The starting design is a 92-residue helical minibinder that lays its first and third helices against bacterial spermine synthase. Every structure here is computed, and every verdict on binding is inferred from those models rather than measured.

Target: MGTNASESEKVLAELACARLGAGPANVLIGGLGFGFTLRRVLELMGPTAHVQVAELLPQVVAWNREYLTAVNGQLLDDPRVEITVDDVFQVISRAHKGHYDAILLDVDNGPIAMVQDGNARLYQTQGFSAITHALKPGGRVTFWSASTDHAFAKRLSKAGFKVETVAAKAYPQARRCTHTIFVAERK

Starting binder: MKKRRYRRAALRLFRQFFELFDFLMELLEKNDIHDEELEKKIEQGKKKAQQFYKEYKKKHSGNVKKFEEEIEELLKEAAKIIKRLKEKIEER

This is the structural model for those sequences.
Amino acid sequence: MGTNASESEKVLAELACARLGAGPANVLIGGLGFGFTLRRVLELMGPTAHVQVAELLPQVVAWNREYLTAVNGQLLDDPRVEITVDDVFQVISRAHKGHYDAILLDVDNGPIAMVQDGNARLYQTQGFSAITHALKPGGRVTFWSASTDHAFAKRLSKAGFKVETVAAKAYPQARRCTHTIFVAERK
Amino acid sequence: MKKRRYRRAALRLFRQFFELFDFLMELLEKNDIHDEELEKKIEQGKKKAQQFYKEYKKKHSGNVKKFEEEIEELLKEAAKIIKRLKEKIEER
């Protein structure tokens, strides 16, 4: 234990998944990183859950297996886990209607950074449509962001989601909350 | 080979190193392991990760090779600590 609710990856996972209980559920995580989001999701879910991780960069998966096996080897070998090396937008776009109970997106610095770089389909109308299609009714998608973004929250709301924003710290010892978790529930 | 999104995600990866070293310190405490050398290495790793985070954020660095070198440096330090920690746990 010892970690605070203020750690952004744990908050991301808890807001998406804590409500799902111990039964079967399909969960998609966008972004492996060093496994903190995945670890928290596995702690929250029951033994019949299926947790898919979409990681764009095969080197991130290789680094976890090569250097972090002692910590993450069991995590990545958990029978509930499927690693997909692909763009999470493509994974969402290919999903059958209503496949996921929860989608967690922690793939970059968030909506503002991606829009400014012109590669932002996930954070705009096309992405919202794909997410709506892939989520069950009542399902949640959570977005990690390095900053507040009231315009993004409004876009999610206009797309039909029930939206909540939650402030979070970058890490447990940070003096301030500098990050935002957007929680969007499909009707 | 290396994608532009990799550079934009760099701050997240360095942050996750800080969390990894913090997790390793928690594992020491949870297992009641008292090893000053190991604790010092974990704290050094945390400081280095925070240093890279600050430098990368400030410099707006686009150098993929330097980024990979810094990630692997931290990964090698973490792997050494993890190996030592496992040995200590097995000695209980």
């Amino acid at each position: 234990m010892g970690t605070n609710a203020s750690e952004s990856e744990k908050v991301l996972a808890e807001l998406a998944c804590a409500r799902l209980g111990a039964g079967p559920a399909n969960v998609l995580i966008g972004g492996l990183g060093f496994g903190f989001t995945l670890r928290r999701v596995l702690e929250l879910m029951g033994p019949t859950a299926h947790v898919q991780v979409a990681e764009l960069l095969p080197q991130v998966v290789a680094w976890n297996r090569e250097y972090l096996t002692a910590v993450n080897g069991q995590l990545l070998d958990d029978p509930r886990v499927e690693i997909t090396v692909d763009d999470v937008f493509q994974v969402i776009s290919r999903a059958h209607k209503g496949h996921y109970d929860a989608i967690l997106l922690d793939v970059d610095n968030g909506p503002i950074a991606m829009v400014q770089d012109g590669n932002a389909r996930l954070y705009q109308t096309q992405g919202f449509s794909a997410i709506t299609h892939a989520l069950k009714p009542g399902g949640r998608v959570t977005f990690w962001s390095a900053s507040t973004d009231h315009a993004f929250a409004k876009r999610l709301s206009k797309a039909g989601f029930k939206v909540e924003t939650v402030a979070a710290k970058a890490y447990p010892q940070a003096r301030r909350c500098t990050h935002t978790i957007f929680v969007a529930e499909r009707k | 080979m290396k994608k532009r999104r990799y550079r934009r995600a760099a701050l997240r990866l360095f942050r996750q190193f800080f969390e990894l070293f913090d997790f390793l310190m928690e594992l020491l405490e949870k297992n009641d392991i008292h090893d000053e050398e190991l604790e010092k290495k974990i704290e050094q790793g945390k400081k280095k990760a925070q240093q890279f985070y600050k430098e990368y954020k400030k410099k707006h660095s686009g150098n993929v090779k330097k980024f990979e070198e810094e990630i692997e440096e931290l990964l090698k330090e973490a792997a050494k600590i993890i190996k030592r920690l496992k040995e200590k746990i097995e000695e209980r």

Helix 1 runs past the target's Phe34 loop, offering polar side chains to the target's acidic Glu9 and Asp106. Helix 3 rests on a hydrophobic patch around target Trp63 and Tyr67. This design is the first reference, and each round edits the current reference, which is replaced only when a variant ranks higher.

## Round 1: Along helix 3

Leu75→Trp with Lys86→Ile is predicted to diminish binding. The indole keeps leucine's partners and adds target Val60 and Asn64, while Ile86 lets go of target Ala70. The binder shifts and its Arg12 loses a salt bridge to target Asp106, so the extra bulk may cost contacts elsewhere.

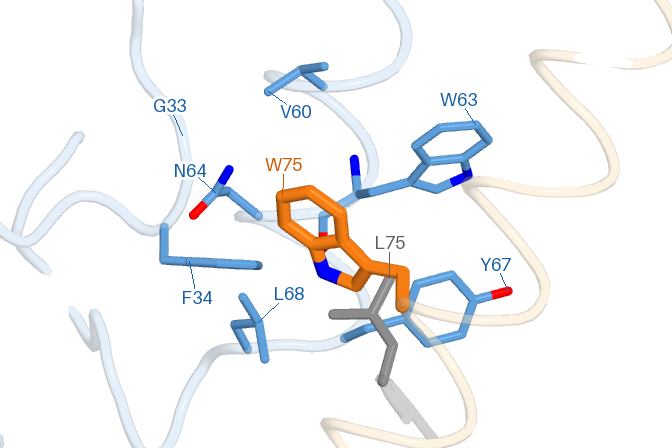
Leu75→Trp near target Phe34, Trp63 and Tyr67, with the old side chain gray, the new one orange and target residues blue. These views use one predicted model apiece and draw its polar contacts as dashes; some don't hold up in repeat predictions, and the text doesn't count them.

## Round 2: Charges on both helices

With Arg12→Glu, Leu13→Tyr, Phe18→Ser and Leu75→Glu, the design ranks far lower. Glu12 faces target Asp106 with a like charge, and Glu75 abandons target Phe34, Tyr67 and Leu68. Ser18 loses target Tyr171, although Tyr13 gains target Leu57 and Val60 in the altered pose. Repulsion and lost hydrophobic contact probably both contribute.

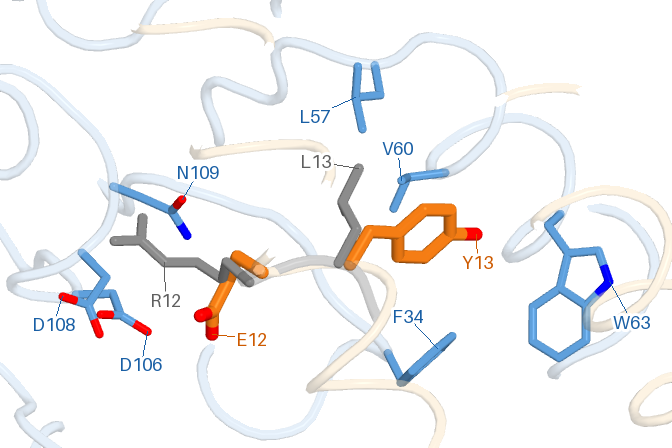
Arg12→Glu and Leu13→Tyr, with target Phe34, Leu57 and Asp106.

## Round 3: Positions 16 and 23

Gln16→Thr and Phe23→Glu reduce predicted binding. Glutamine hydrogen-bonds to target Glu9 and the backbone of target Phe34; threonine makes neither bond, presumably for lack of reach. Glu23 trades contact with target Val71 for a salt bridge to target Arg39, and the binder moves.

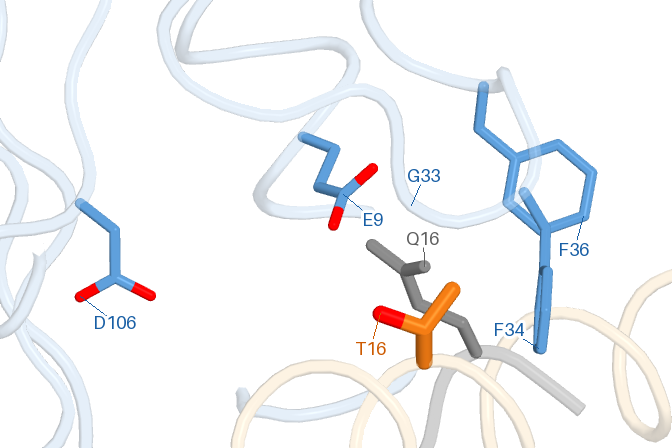
Gln16→Thr beside target Glu9 and Phe34.

## Round 4: The middle of helix 1

The combination of Gln16→Leu, Phe17→Leu, Phe18→Glu and Leu20→Thr ranks lower. Both new leucines touch target Phe34, but Leu16 cannot supply glutamine's hydrogen bonds. Glu18 and Thr20 give up target Tyr171 and Phe36, respectively, leaving several plausible causes.

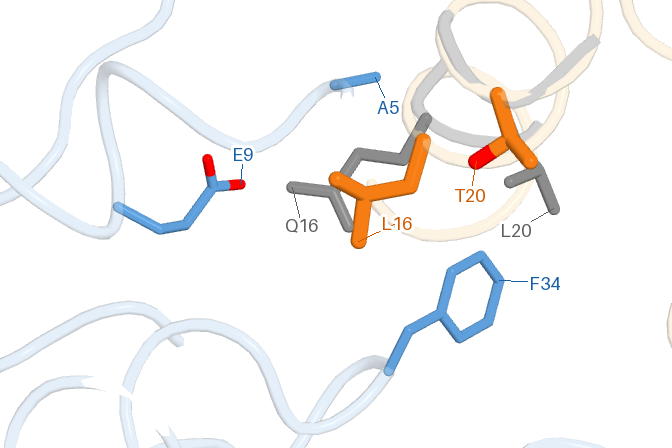
Gln16→Leu and Leu20→Thr near target Ala5, Glu9 and Phe34.

## Round 5: Smaller side chains

Arg8→Ile, Glu19→Asn, Leu20→Gly and Leu24→Ala are together predicted to diminish binding. Ile8 stays against target Met114 but leaves Asp117, and Asn19 removes a like charge near target Glu9. Gly20 loses target Phe36, and Ala24 a faint contact with target Val71. Lost packing, and perhaps glycine's poor helix propensity, may outweigh the electrostatic relief.

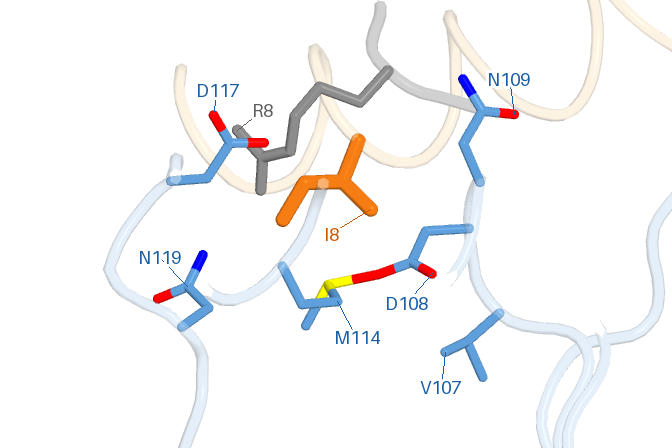
Arg8→Ile among target Met114, Asp117 and Asn119.

## Round 6: Moving the aromatics

After Arg8→Tyr, Gln16→Trp, Phe18→Thr and Glu19→Asp, predicted binding is reduced. Trp16 spreads along the target loop from Gly31 to Phe34 but forfeits the amide's hydrogen bonds. Tyr8 loses target Met114, Thr18 loses target Tyr171, and Asp19 still puts negative charge beside target Glu9.

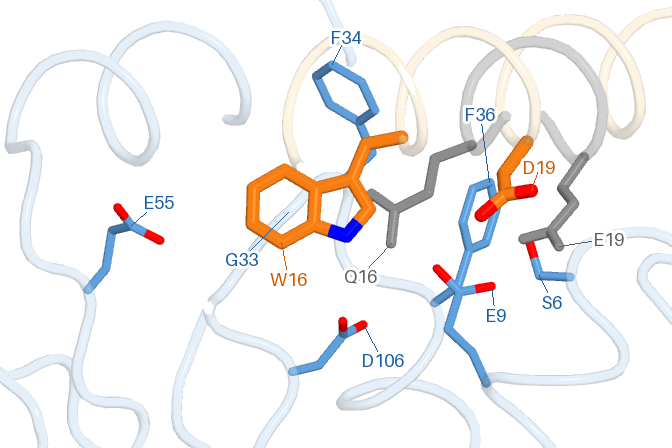
Gln16→Trp and Glu19→Asp, with target Glu9, Phe34 and Phe36.

## Round 7: Early turns of helices 1 and 3

Arg5→Gln, Ala9→Ile, Glu68→Ile and Ile71→Val are predicted to boost binding. Where alanine only grazes target Val107, Ile9 settles against target Leu56 and Leu57. Ile68 reaches target Trp63 from a previously idle position, while Gln5 and Val71 keep their predecessors' partners. The added hydrophobic contact is the likeliest explanation, though no edit is isolated. All four carry forward into the new reference.

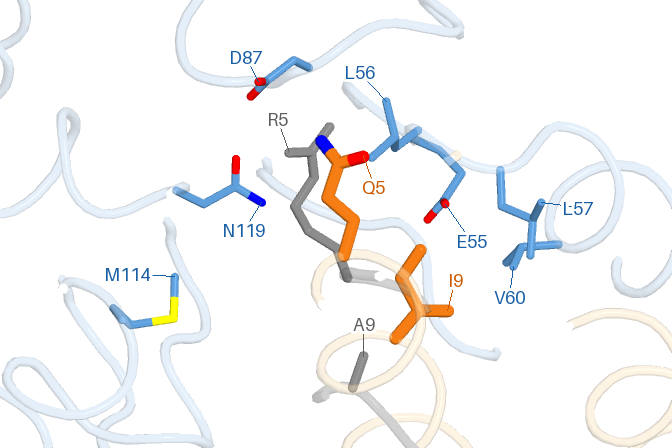
Arg5→Gln and Ala9→Ile near target Leu56 and Leu57.

## Round 8: Helices 2 and 3

Tyr53→Trp, Lys57→Arg, Val71→Leu and Leu75→Glu sharply reduce predicted binding. Neither new helix 2 residue holds the target, and Leu71 loses target Trp63 as the pose changes. Glu75 hydrogen-bonds to that tryptophan but leaves target Phe34 and Tyr67, again suggesting that a carboxylate suits this aromatic patch poorly.

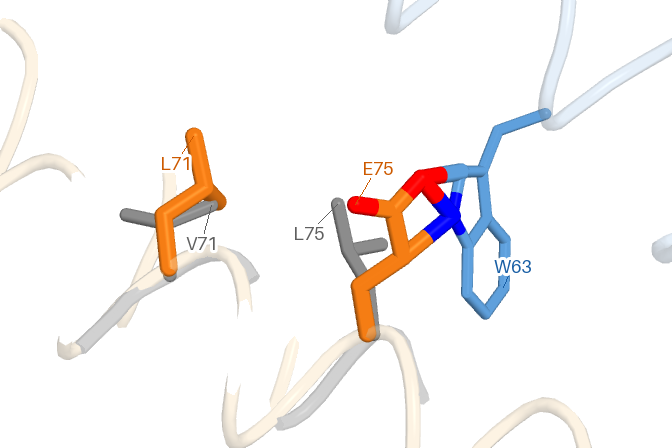
Leu75→Glu and Val71→Leu beside target Trp63.

## Round 9: Positions 15 and 16

Pairing Arg15→Gln with Gln16→Leu gives a design that ranks lower. Neutral Gln15 surrenders salt bridges to target Glu9, Asp106 and Asp108. Leu16 preserves contact with target Gly33, Phe34 and Phe36 but not the hydrogen bonds, so packing alone seems insufficient here.

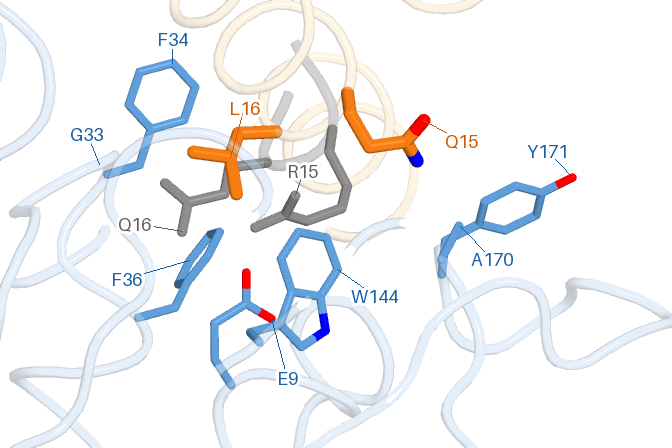
Gln16→Leu and Arg15→Gln, with target Glu9, Phe34 and Trp144.

## Round 10: Positions 8 and 17

With Arg8→Asn and Phe17→Arg, predicted binding is greatly reduced. Asn8 exchanges target Met114 for Asp108 and a hydrogen bond to Asp117. Arg17 still meets target Phe34, but puts a charge where an aromatic ring sat, which is probably costly. The binder's Arg12 also loses its bonds to the backbone of target Gly30 and Gly31.

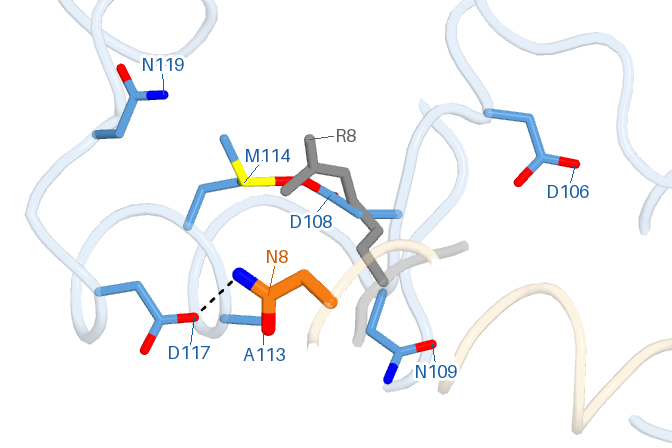
Arg8→Asn near target Asp108, Met114 and Asp117.

## Round 11: Positions 9 and 72

A variant carrying Ile9→Tyr and Glu72→Met ranks far lower. Tyr9 gains a hydrogen bond to target Glu55 but leaves Leu56. Met72 gives up both packing and a hydrogen bond with target Trp63, merely brushing Tyr67. Either loss could underlie the accompanying shift in pose.

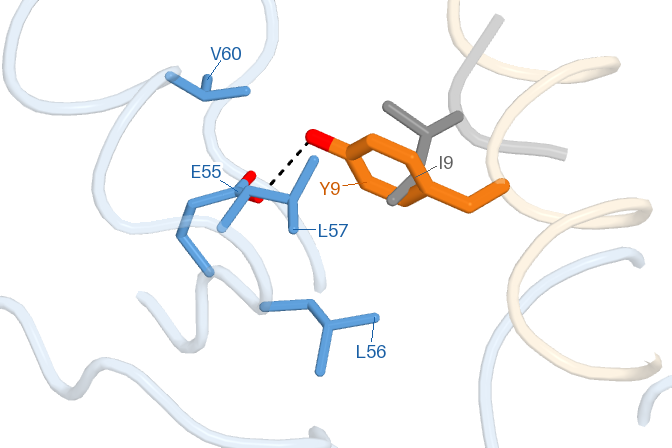
Ile9→Tyr among target Glu55, Leu56 and Leu57.

## Round 12: All three helices

Arg7→Met, Tyr53→Phe, Ile68→Val and Glu72→Phe are predicted to diminish binding greatly. Met7 has no lasting partner, while Phe53 picks up target Ala170 and Tyr171. The likelier trouble is at target Trp63: the binder's Val68 and Val71 disengage, and Phe72 touches it without glutamate's hydrogen bond.

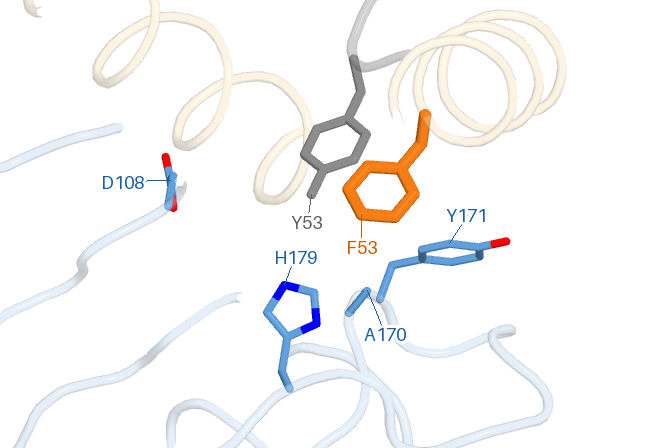
Tyr53→Phe near target Ala170, Tyr171 and His179.

## Round 13: Basic side chains

Met1→Lys plus Gln16→Arg ranks lower. Lys1 drops methionine's contacts with target Leu56 and Leu57. Arg16 forms a salt bridge with target Glu9, but bonds to the backbone of target Ala5 instead of Phe34. The binder repositions, and its Arg12 releases target Gly30 and Gly31.

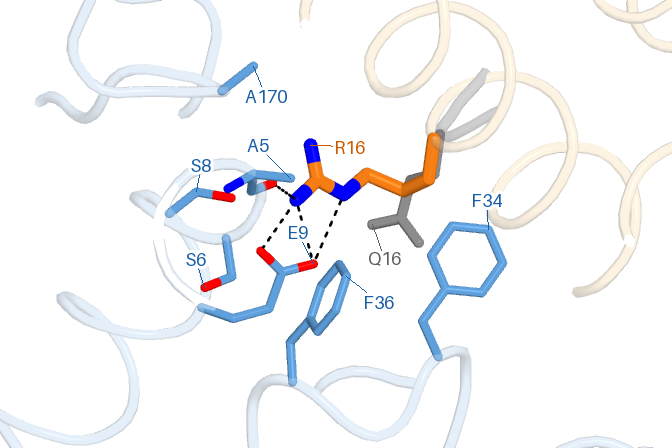
Gln16→Arg with target Ala5, Glu9 and Phe34.

## Round 14: Positions 16 and 75

When Gln16→Arg comes with Leu75→Met, predicted binding is reduced. Met75 keeps leucine's partners and adds target Leu68. Arg16 again pairs with target Glu9, the pose moves, and the same bonds to the target backbone disappear. The repetition suggests arginine is too long for this spot, without proving it.

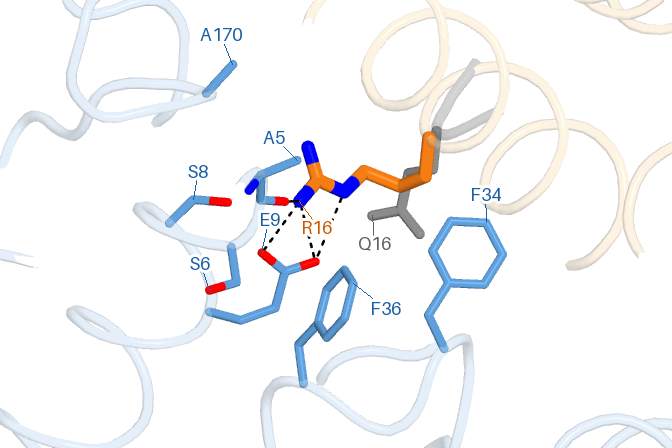
Gln16→Arg near target Glu9, Phe34 and Phe36.

## Round 15: Positions 6 and 16

With Tyr6→Ile and Gln16→Asn, predicted binding is improved. Position 6 has no stable target contact before or after. Asn16 retains the hydrogen bonds to target Glu9 and the Phe34 backbone, while binder Leu20 reaches target Phe34 and binder Glu19 bonds to target Ser6. The shorter amide may seat the helix more snugly, though Ile6 could contribute. Both edits enter the reference, even though binder Arg12 loses its salt bridge to target Asp106.

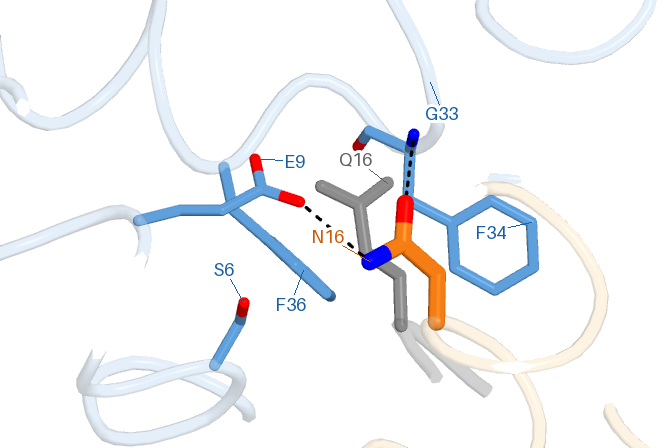
Gln16→Asn beside target Ser6, Glu9 and Phe34.

## Round 16: Two phenylalanines

Phe17→Ile with Phe23→Asp ranks lower. Ile17 still touches target Phe34, and Asp23 loses only glancing contacts with the target's N-terminus. Binder Gln5 also leaves target Leu56, but these modest changes do not clearly explain the result.

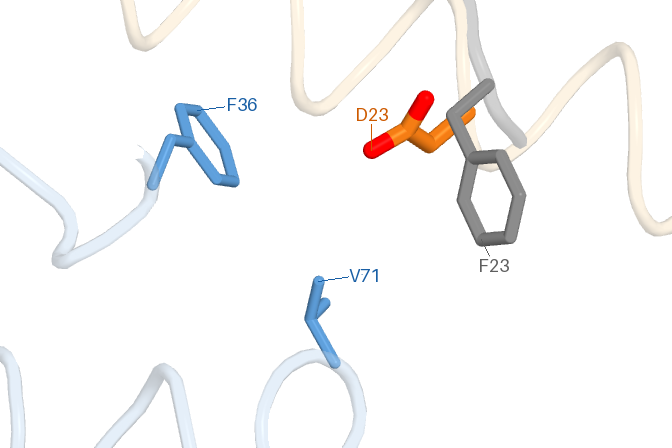
Phe23→Asp with target Phe36 and Val71.

## The resulting design

The best design is the reference from round 15, which ranks far higher than the start and has a confidently predicted interface. It carries Arg5→Gln, Tyr6→Ile, Ala9→Ile, Gln16→Asn, Glu68→Ile and Ile71→Val.

Final binder: MKKRQIRRIALRLFRNFFELFDFLMELLEKNDIHDEELEKKIEQGKKKAQQFYKEYKKKHSGNVKKFIEEVEELLKEAAKIIKRLKEKIEER

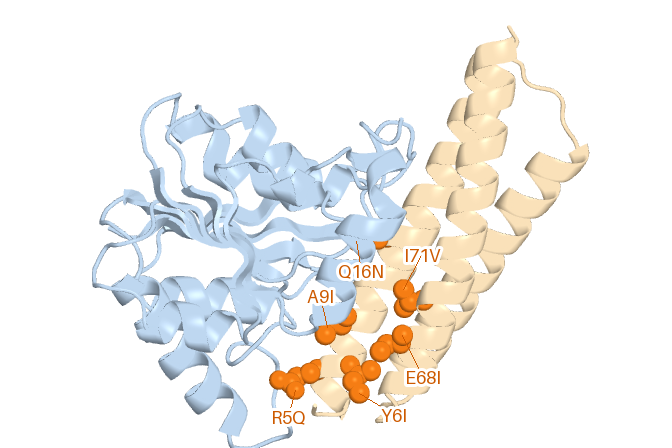
The final complex, with the target pale blue, the binder pale orange and side chains that differ from the start as orange spheres.

Because edits always come in groups, preferences at single positions remain inferences. On helix 1, the predictions favor an amide at 16 that can bond to both target Glu9 and the Phe34 backbone. Around it, hydrophobic Leu13, Phe17 and Leu20 cover target Phe34. Arginines at 12 and 15 suit the acidic surroundings, with Arg12 finally engaging target Glu9 and the Gly30–Gly31 backbone, and Arg15 lying against target Trp144. Isoleucine looks preferable to tyrosine at 9, although it is not among the final model's steady contacts.

On helix 3, the predictions favor aliphatic side chains around target Trp63, namely Ile68, Val71 and Leu75, with Glu72 supplying a hydrogen bond. They argue against acids at 12 or 75, replacing the ring at 17, hydrophobic residues at 72, and anything at 16 that sacrifices the backbone bond. Larger side chains often gain local contacts here, yet the designs ranking higher are those that add packing while keeping the hydrogen bonds at 16 and 72.